# Fitting an antibody to the helix and strand of YjpA

The surface this antibody Fv covers on YjpA, an uncharacterized *Bacillus subtilis* protein, combines a helix rich in charged side chains with a more hydrophobic strand and nearby loops.

Target: MYTYLMLTMRTEKFNQEHVAGHYEFLDRLQAEKRLKMFGPFSDATGGAYVIEADSLEEAAEIGHADPLVASGSSELTIKEWKLKK

Starting design: VH: EVQLLESGGGLVQPGGSLRLSCAASGFTLIDYIMSWVRQAPGKGLEWVSSIGDFWDDTYYADSVKGRFTISRDNSKNTLYLQMNSLRAEDTAVYYCARVLYGFPLYDDNEDVWGQGTTVTVSS VL: QAVLTQPASLSASPGASASLTCTLRSGIDVGYYIVYWYQQKPGSPPQYLLRYLNDSDKQQGSGVPSRFSGSKDASANAGILLISGLQSEDEADYYCMIRHEIRLVFGGGTKLTVL

Predicted structure:
């Protein structure tokens, strides 16, 4: 399992109708014990969440199921994060 | 100390309007999803409306959609509910609530409710 | 069709345990939802008790005694509030709630009587 930062920044196509689906998507990740943290940015430009996955390919499959991303409301950027504590 | 204080309730005729206010202290309102929940006399809790944290997303129960508008003024740390075209079935105690989404990492791990403000819609 | 169903009333003796159920409608799997619990006494607003997703993801309200606990019965598709060592002060209305499609959905409430 590796840690991935999932950045979801709003596009010109942003439509708030997909925000409800995004929260349901995060709830599912939480219940599956994949979601480590999440939240919107304070400037309202988008948000981010952190997941565990086996590979970048798996993280991408997960992230593209997000209604915000699938609808084009947000653009997804994925970074493997070698997190330190 | 975290507090929510509702005001603006009262007696109003059917078709009238009221604006409810909810002053928040001890936390920053925009950091949280905020909700209005009502309770008719002798009845259970009914969700009315929510407003998202940092985004402009607003949500309404079907029974109030088109008549009620949730908003906030971040400079006053105050949540509002504008209620138009009021009906007898809107008679209730209206609560402002901070209902936490998920499991926040900060000290604010507890839902908070105000004391409520009473709206009576009667001829 | 109600999303959450709670029994209208429940009675139990002081010192016993009460198991309050919150059953989700068919097609809504309790495993994917945080179940929130609130206590309400007459003339007062609801008070947060706890929320429960699973044994790793749960939270007890500050000042809520440890004799209150949350769980789930997957076979019944239900959230459970367990109150052990019942005291007379536990007599109240109890509401469950989930966030479903971003809406807050409340059960009808259970009146607990401690006799």
């Amino acid at each position: 399992m590796y840690t991935y930062l999932m950045l979801t920044m709003r596009t010109e196509k942003f439509n708030q109708e997909h925000v409800a689906g995004h929260y349901e998507f995060l709830d599912r990740l939480q219940a599956e014990k994949r979601l480590k943290m999440f939240g919107p940015f304070s400037d309202a430009t988008g948000g981010a969440y952190v997941i565990e996955a086996d590979s970048l390919e798996e993280a991408a499959e997960i992230g593209h199921a997000d209604p915000l991303v699938a609808s084009g409301s947000s653009e997804l950027t994925i970074k493997e994060w070698k997190l330190k504590k | 100390e975290v507090q929510l204080l509702e005001s603006g309730g009262g007696l109003v005729q059917p078709g009238g309007s009221l604006r409810l206010s909810c002053a928040a202290s001890g936390f920053t309102l925009i950091d949280y999803i905020m909700s209005w929940v009502r309770q008719a006399p002798g009845k259970g809790l009914e969700w009315v409306s929510s407003i998202g944290d940092f985004w402009d997303d607003t949500y309404y129960a079907d029974s109030v959609k088109g008549r009620f508008t949730i908003s906030r003024d971040n400079s006053k740390n105050t949540l509002y509910l504008q209620m138009n075209s009021l009906r007898a079935e809107d008679t209730a105690v209206y609560y402002c609530a901070r209902v936490l989404y998920g499991f926040p990492l900060y000290d604010d791990n507890e839902d908070v409710w105000g004391q409520g403000t009473t709206v009576t819609v009667s001829s | 069709q109600a999303v959450l169903t709670q029994p209208a009333s429940l009675s139990a003796s002081p010192g016993a345990s009460a198991s309050l159920t919150c059953t989700l409608r068919s097609g809504i799997d309790v495993g994917y939802y945080i179940v929130y619990w609130y206590q309400q006494k007459p003339g007062s607003p609801p008070q947060y008790l706890l929320r429960y997703l699973n044994d790793s993801d749960k939270q007890q309200g500050s000042g809520v005694p440890s004799r209150f606990s949350g769980s789930k019965d997957a076979s019944a598709n239900a959230g459970i509030l367990l109150i052990s060592g019942l005291q007379s002060e536990d007599e109240a209305d109890y509401y469950c709630m989930i966030r479903h499609e971003i809406r807050l959905v409340f059960g009808g409430g259970t009146k607990l009587t401690v006799l």

All structures and outcomes here are computed predictions, untested in the lab. Numbering runs sequentially along each chain. Binder residues carry VH or VL, and unprefixed residues belong to the target. The starting design is the first running best, and swaps carry forward only where stated.

## 1. What does VH W55S do?

The tryptophan rests against V19, P40, A44 and G46. Serine comes out behind in the prediction. It only grazes R10 and A44, probably too short to cover this patch.

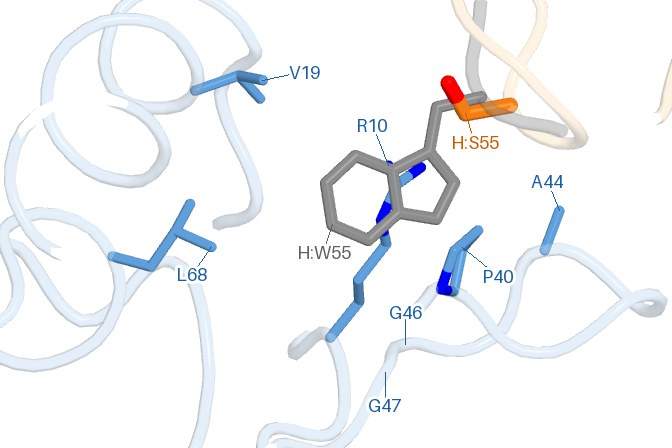
VH W55S near R10, V19, P40 and A44, with the old side chain gray, the new one orange and target residues blue. Here and below, any dashes link polar atoms that lie close in one sampled model; the discussion ignores those that don't recur across predictions.

## 2. How do VH Y101L, VL G31M and VL D57N fare?

The tyrosine contacts F38 and hydrogen-bonds to D27 and the Y23 backbone; the glycine skims A31 and the aspartate Q30. Predicted binding is probably reduced. Leucine keeps only F38, methionine still skims A31, and asparagine hydrogen-bonds to Q30. Losing the tyrosine's helix contacts may outweigh that gain.

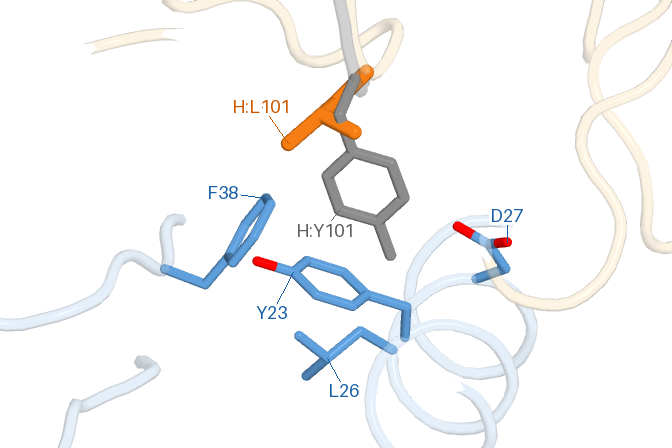
VH Y101L with Y23, L26, D27 and F38.

## 3. What about VH D57I, VL Y33K and VL R103I?

The aspartate meets Q16, the tyrosine brushes E24, and the arginine has no lasting contact. This design comes out far ahead in the prediction and becomes the running best.

VH I57 lies against Q16 and V19, VL K33 forms salt bridges with E24 and D27, and VL I103 stays clear. Charge pairing and hydrophobic contact plausibly both help, though no swap is tested alone.

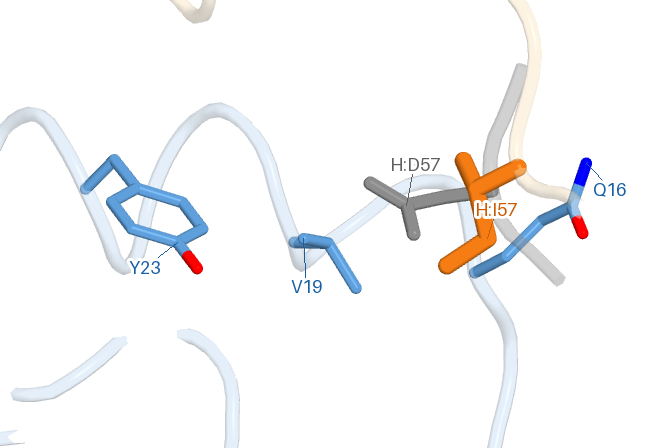
VH D57I with Q16, V19 and Y23.

## 4. How does VH W55Q compare?

The tryptophan now leans on R10 and A44. The swap is predicted to be neutral. Glutamine contacts P40 and A44 and hydrogen-bonds to R10 and the G46 backbone, suggesting that a polar side chain with enough reach can replace the ring.

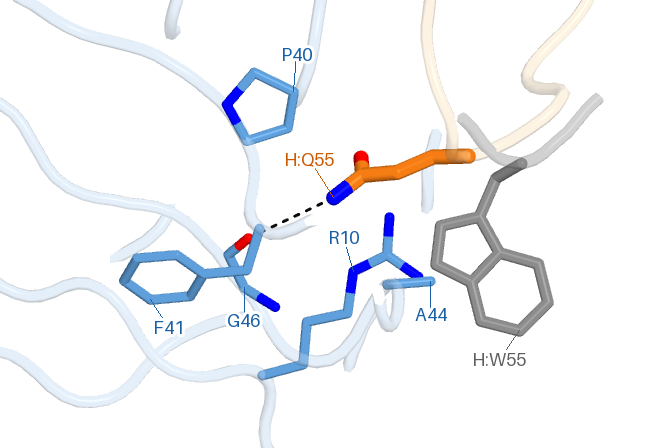
VH W55Q with R10, P40, A44 and G46.

## 5. What happens with VL L53D?

The leucine sits against Q30 and A31. With aspartate, the design is far less likely to bind, by the model. The complex is too uncertain for contacts to be read, but burying a charge against this uncharged spot could be costly.

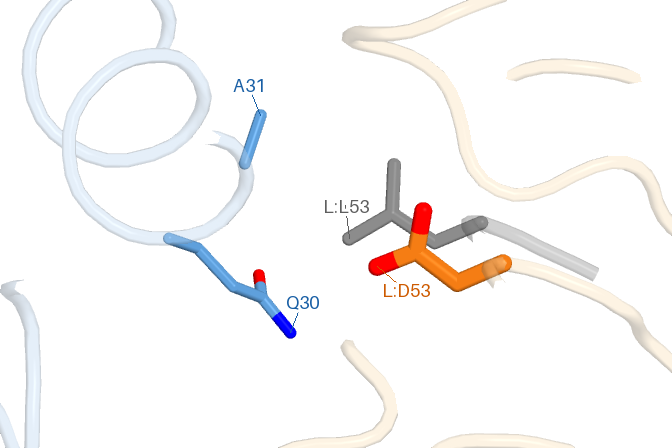
VL L53D with Q30 and A31.

## 6. Does VL E101I change anything?

The glutamate touches A20 and E24, with a backbone hydrogen bond to the latter. Predicted binding is sharply reduced. Isoleucine settles against V19, A20 and Y23, while that bond and the salt bridge from VL K33 to E24 disappear. The hydrophobic side chain may draw its loop away from E24.

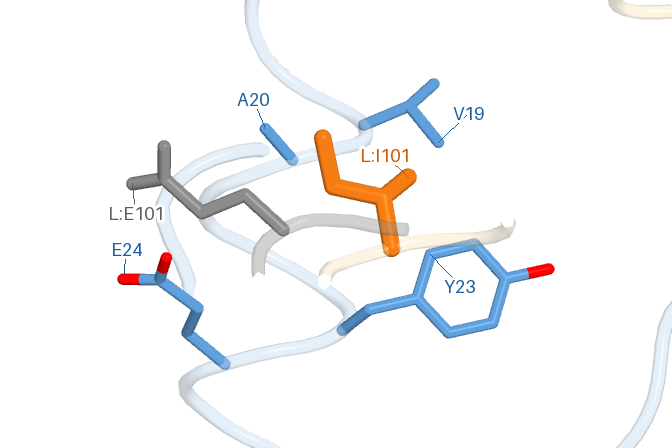
VL E101I with V19, A20, Y23 and E24.

## 7. Where do VH L29F, W55S and Y101F lead?

The leucine is off the interface, the tryptophan meets R10 and A44, and the tyrosine meets Y23 and F38. The set is predicted to impair binding. Neither VH F29 nor VH S55 holds a contact, and VH F101 only grazes F38. Loosening both aromatic sites is a plausible cause.

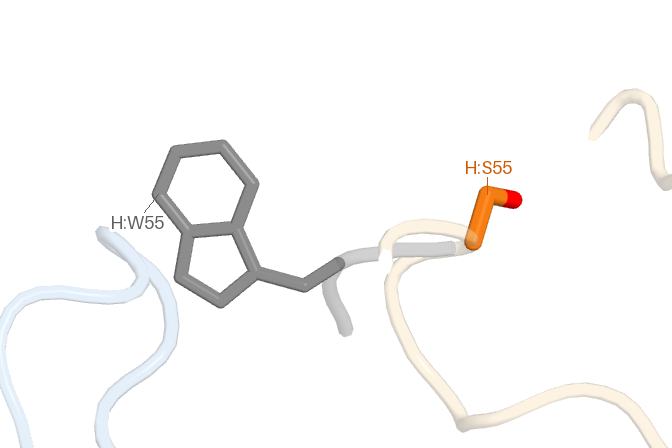
VH W55S, with the old binder overlaid on the new pose and no target residue near enough to draw.

## 8. What comes of VH L105S, VL R99W and VL E101P?

The leucine has no regular partner, the arginine skims E24 and D27, and the glutamate holds A20 and E24. The variant falls far behind in the prediction.

Serine and tryptophan engage nothing consistently. Proline touches A20, Y23 and E24, but the backbone hydrogen bond is gone, perhaps because proline has no amide hydrogen. As in trial 6, VL K33 also loses its bridge to E24.

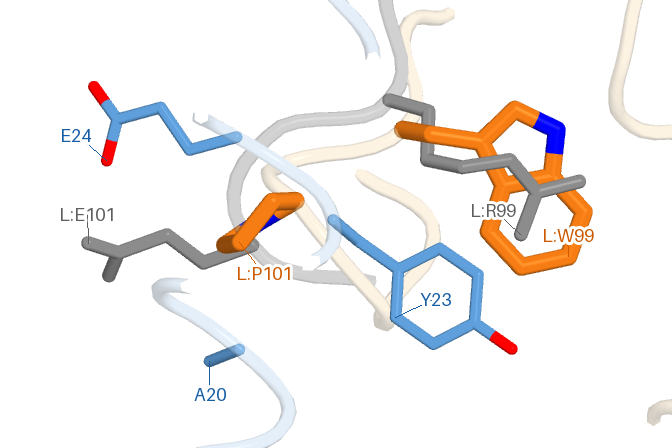
VL E101P and VL R99W with A20, Y23 and E24.

## 9. How about VH I57Q, VH F103Y and VL H100R?

The isoleucine covers Q16 and V19, the phenylalanine spans Q30 and L35 through F38, and the histidine hydrogen-bonds to E24. Together the swaps are predicted to be deleterious.

Glutamine and arginine keep only glancing contacts, and tyrosine leaves the strand. Its hydroxyl may fit poorly there, though any of the swaps could be responsible.

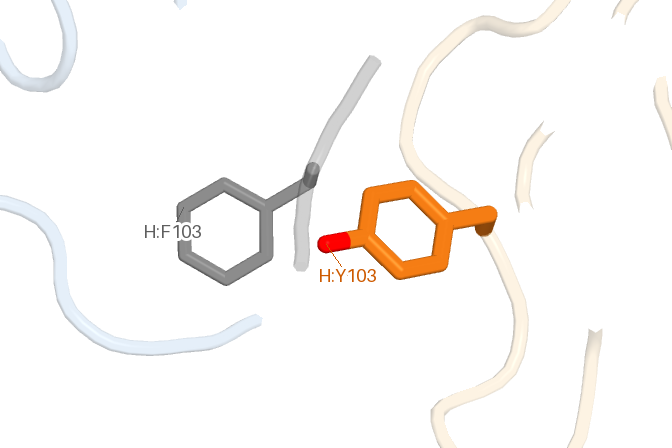
VH F103Y, with the old binder overlaid on the new pose and no target residue in drawing range.

## 10. What is the effect of VH G52L?

The glycine makes no lasting contact. Leucine is predicted to improve binding and joins the running best. It merely brushes V19, which VH I57 gives up, so the contacts do not readily explain the gain.

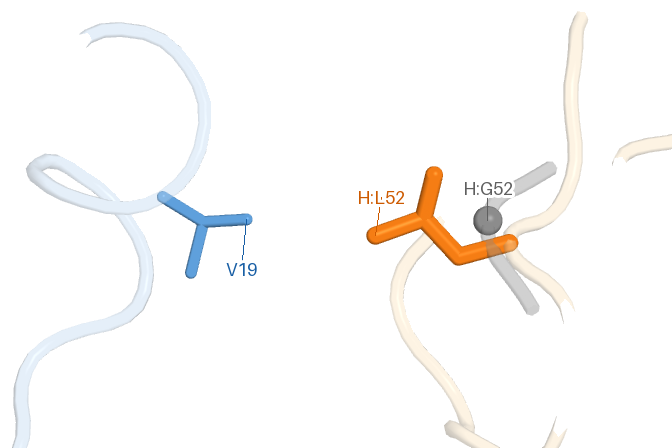
VH G52L with V19.

## 11. Do VH I33V, VH F103Q and VL S56D shift the balance?

The isoleucine grazes Y23, the phenylalanine spans Q30 and L35 through F38, and the serine hydrogen-bonds to the target's K33. Predicted binding is essentially unchanged. Valine loses touch and glutamine keeps only F38, but aspartate forms a salt bridge with K33, which may offset those losses.

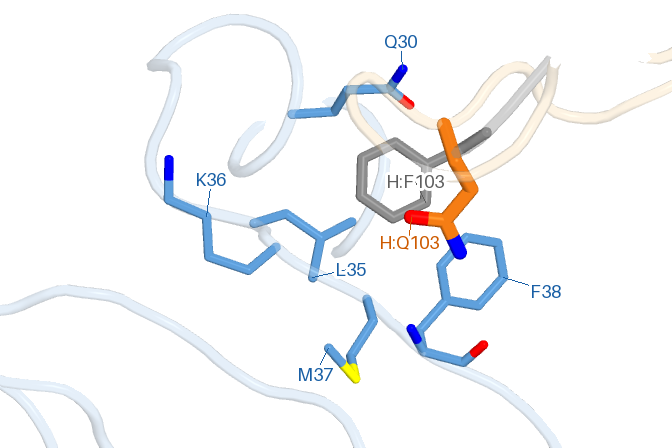
VH F103Q with Q30 and L35 through F38.

## 12. Does VH L29V matter?

The leucine has no stable partner on YjpA. The designs come out about level in the prediction. Valine has none either, which likely explains the tie.

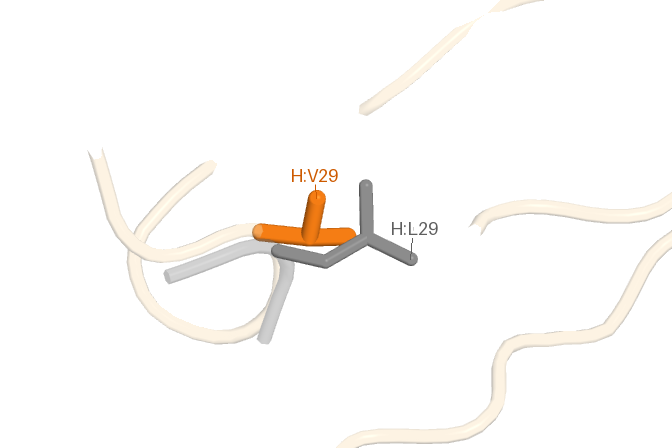
VH L29V, with no target residue close enough to show.

## 13. What if VH L29V comes with VH D53E and VH D108N?

Of the old residues, only VH D53 reaches the target, lightly touching Y23 and P40. The combination is predicted to be neutral. The longer glutamate rests on P40 while the others remain clear, so these conservative swaps seem to alter little overall.

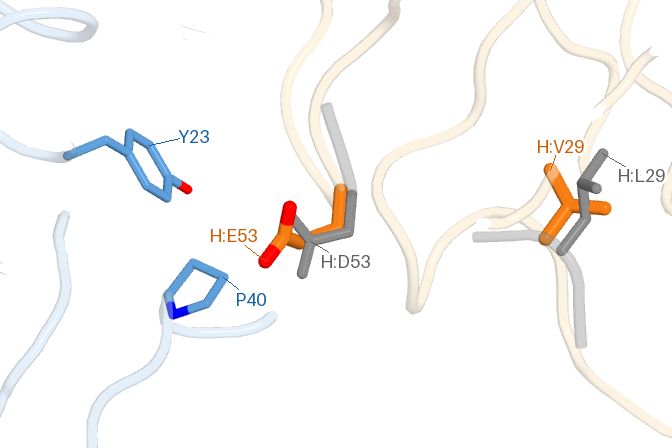
VH D53E and VH L29V with Y23 and P40.

## 14. How do VL I34S, L53N and E101Q compare?

The isoleucine skims Q30, the leucine meets Q30 and A31, and the glutamate holds A20 and E24. By the model, binding is about as likely as before.

Serine loses contact and asparagine just reaches Q30. Glutamine retains the backbone hydrogen bond to E24, suggesting that this bond matters more than the charge. Tolerance of asparagine also points to charge as the trouble in trial 5.

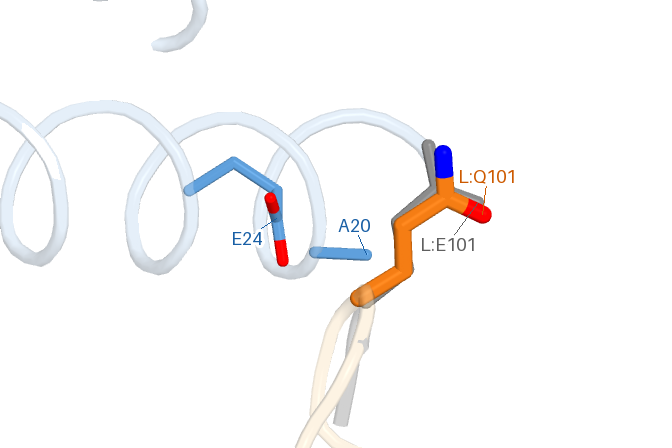
VL E101Q with A20 and E24.

## 15. What do VH Y101G, VL I34H and VL L53Y do?

The tyrosine lies against Y23 and F38 and hydrogen-bonds to D27; the isoleucine grazes Q30, and the leucine covers Q30 and A31. Predicted binding is reduced. Glycine keeps none of the ring's contacts, and both new VL residues touch only lightly. The missing ring is a likely contributor, though not an isolated one.

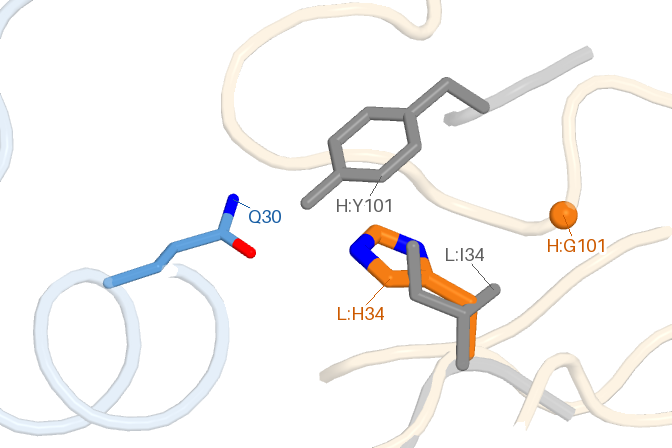
VH Y101G and VL I34H with Q30, the old binder overlaid on the new pose.

## 16. What happens with VH W55S, VH F103L and VL N54D?

The tryptophan now contacts R10, F14, P40, A44 and G46. The phenylalanine spans Q30 and L35 through F38, and the asparagine brushes A31 and K33. The variant comes out slightly ahead in the prediction and becomes the running best.

Serine only skims R10, but leucine preserves most of the phenylalanine's contacts and aspartate forms a salt bridge with the target's K33. Since VH W55S alone fell behind in trial 1, its companions or the swaps kept earlier may be compensating.

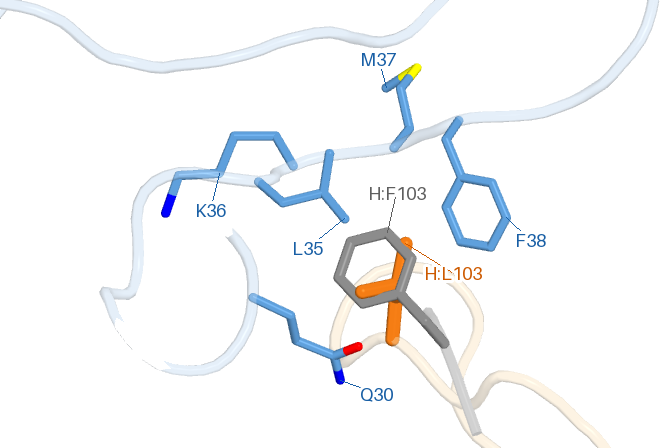
VH F103L with Q30 and L35 through F38.

## What YjpA wants from a binder

The best design overall is that of trial 16, far ahead of the start in the prediction. It carries VH G52L, W55S, D57I and F103L, plus VL Y33K, N54D and R103I.

Final design: VH: EVQLLESGGGLVQPGGSLRLSCAASGFTLIDYIMSWVRQAPGKGLEWVSSILDFSDITYYADSVKGRFTISRDNSKNTLYLQMNSLRAEDTAVYYCARVLYGLPLYDDNEDVWGQGTTVTVSS VL: QAVLTQPASLSASPGASASLTCTLRSGIDVGYKIVYWYQQKPGSPPQYLLRYLDDSDKQQGSGVPSRFSGSKDASANAGILLISGLQSEDEADYYCMIRHEIILVFGGGTKLTVL

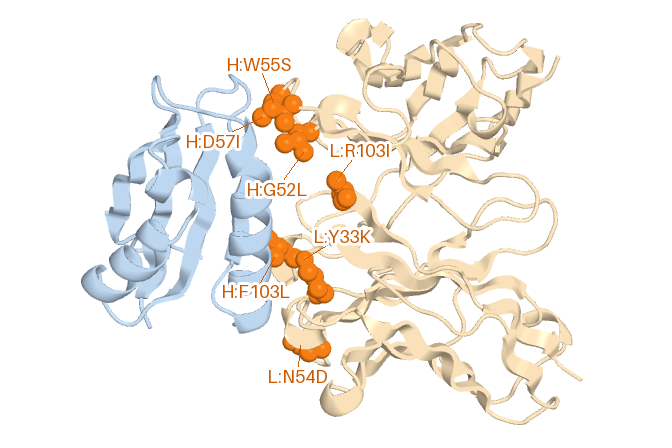
The final complex, with the target pale blue, the binder pale orange and side chains that differ from the start as orange spheres.

Along the helix, the predictions favor complementary charges: VL K33 facing E24 and D27, VL R99 facing D27, and an acid such as VL D54 by the target's K33. They also favor glutamate or glutamine at VL 101, preserving the backbone hydrogen bond to E24, and an uncharged leucine or asparagine at VL 53.

Toward the strand, they favor tyrosine at VH 101, between Y23 and F38, and leucine or phenylalanine at VH 103. Near Q16 and V19, the preference is for hydrophobic VH L52 and VH I57. Many of these readings rest on grouped swaps.

The predictions argue against aspartate at VL 53, isoleucine or proline at VL 101, and serine at VH 55 without compensation elsewhere.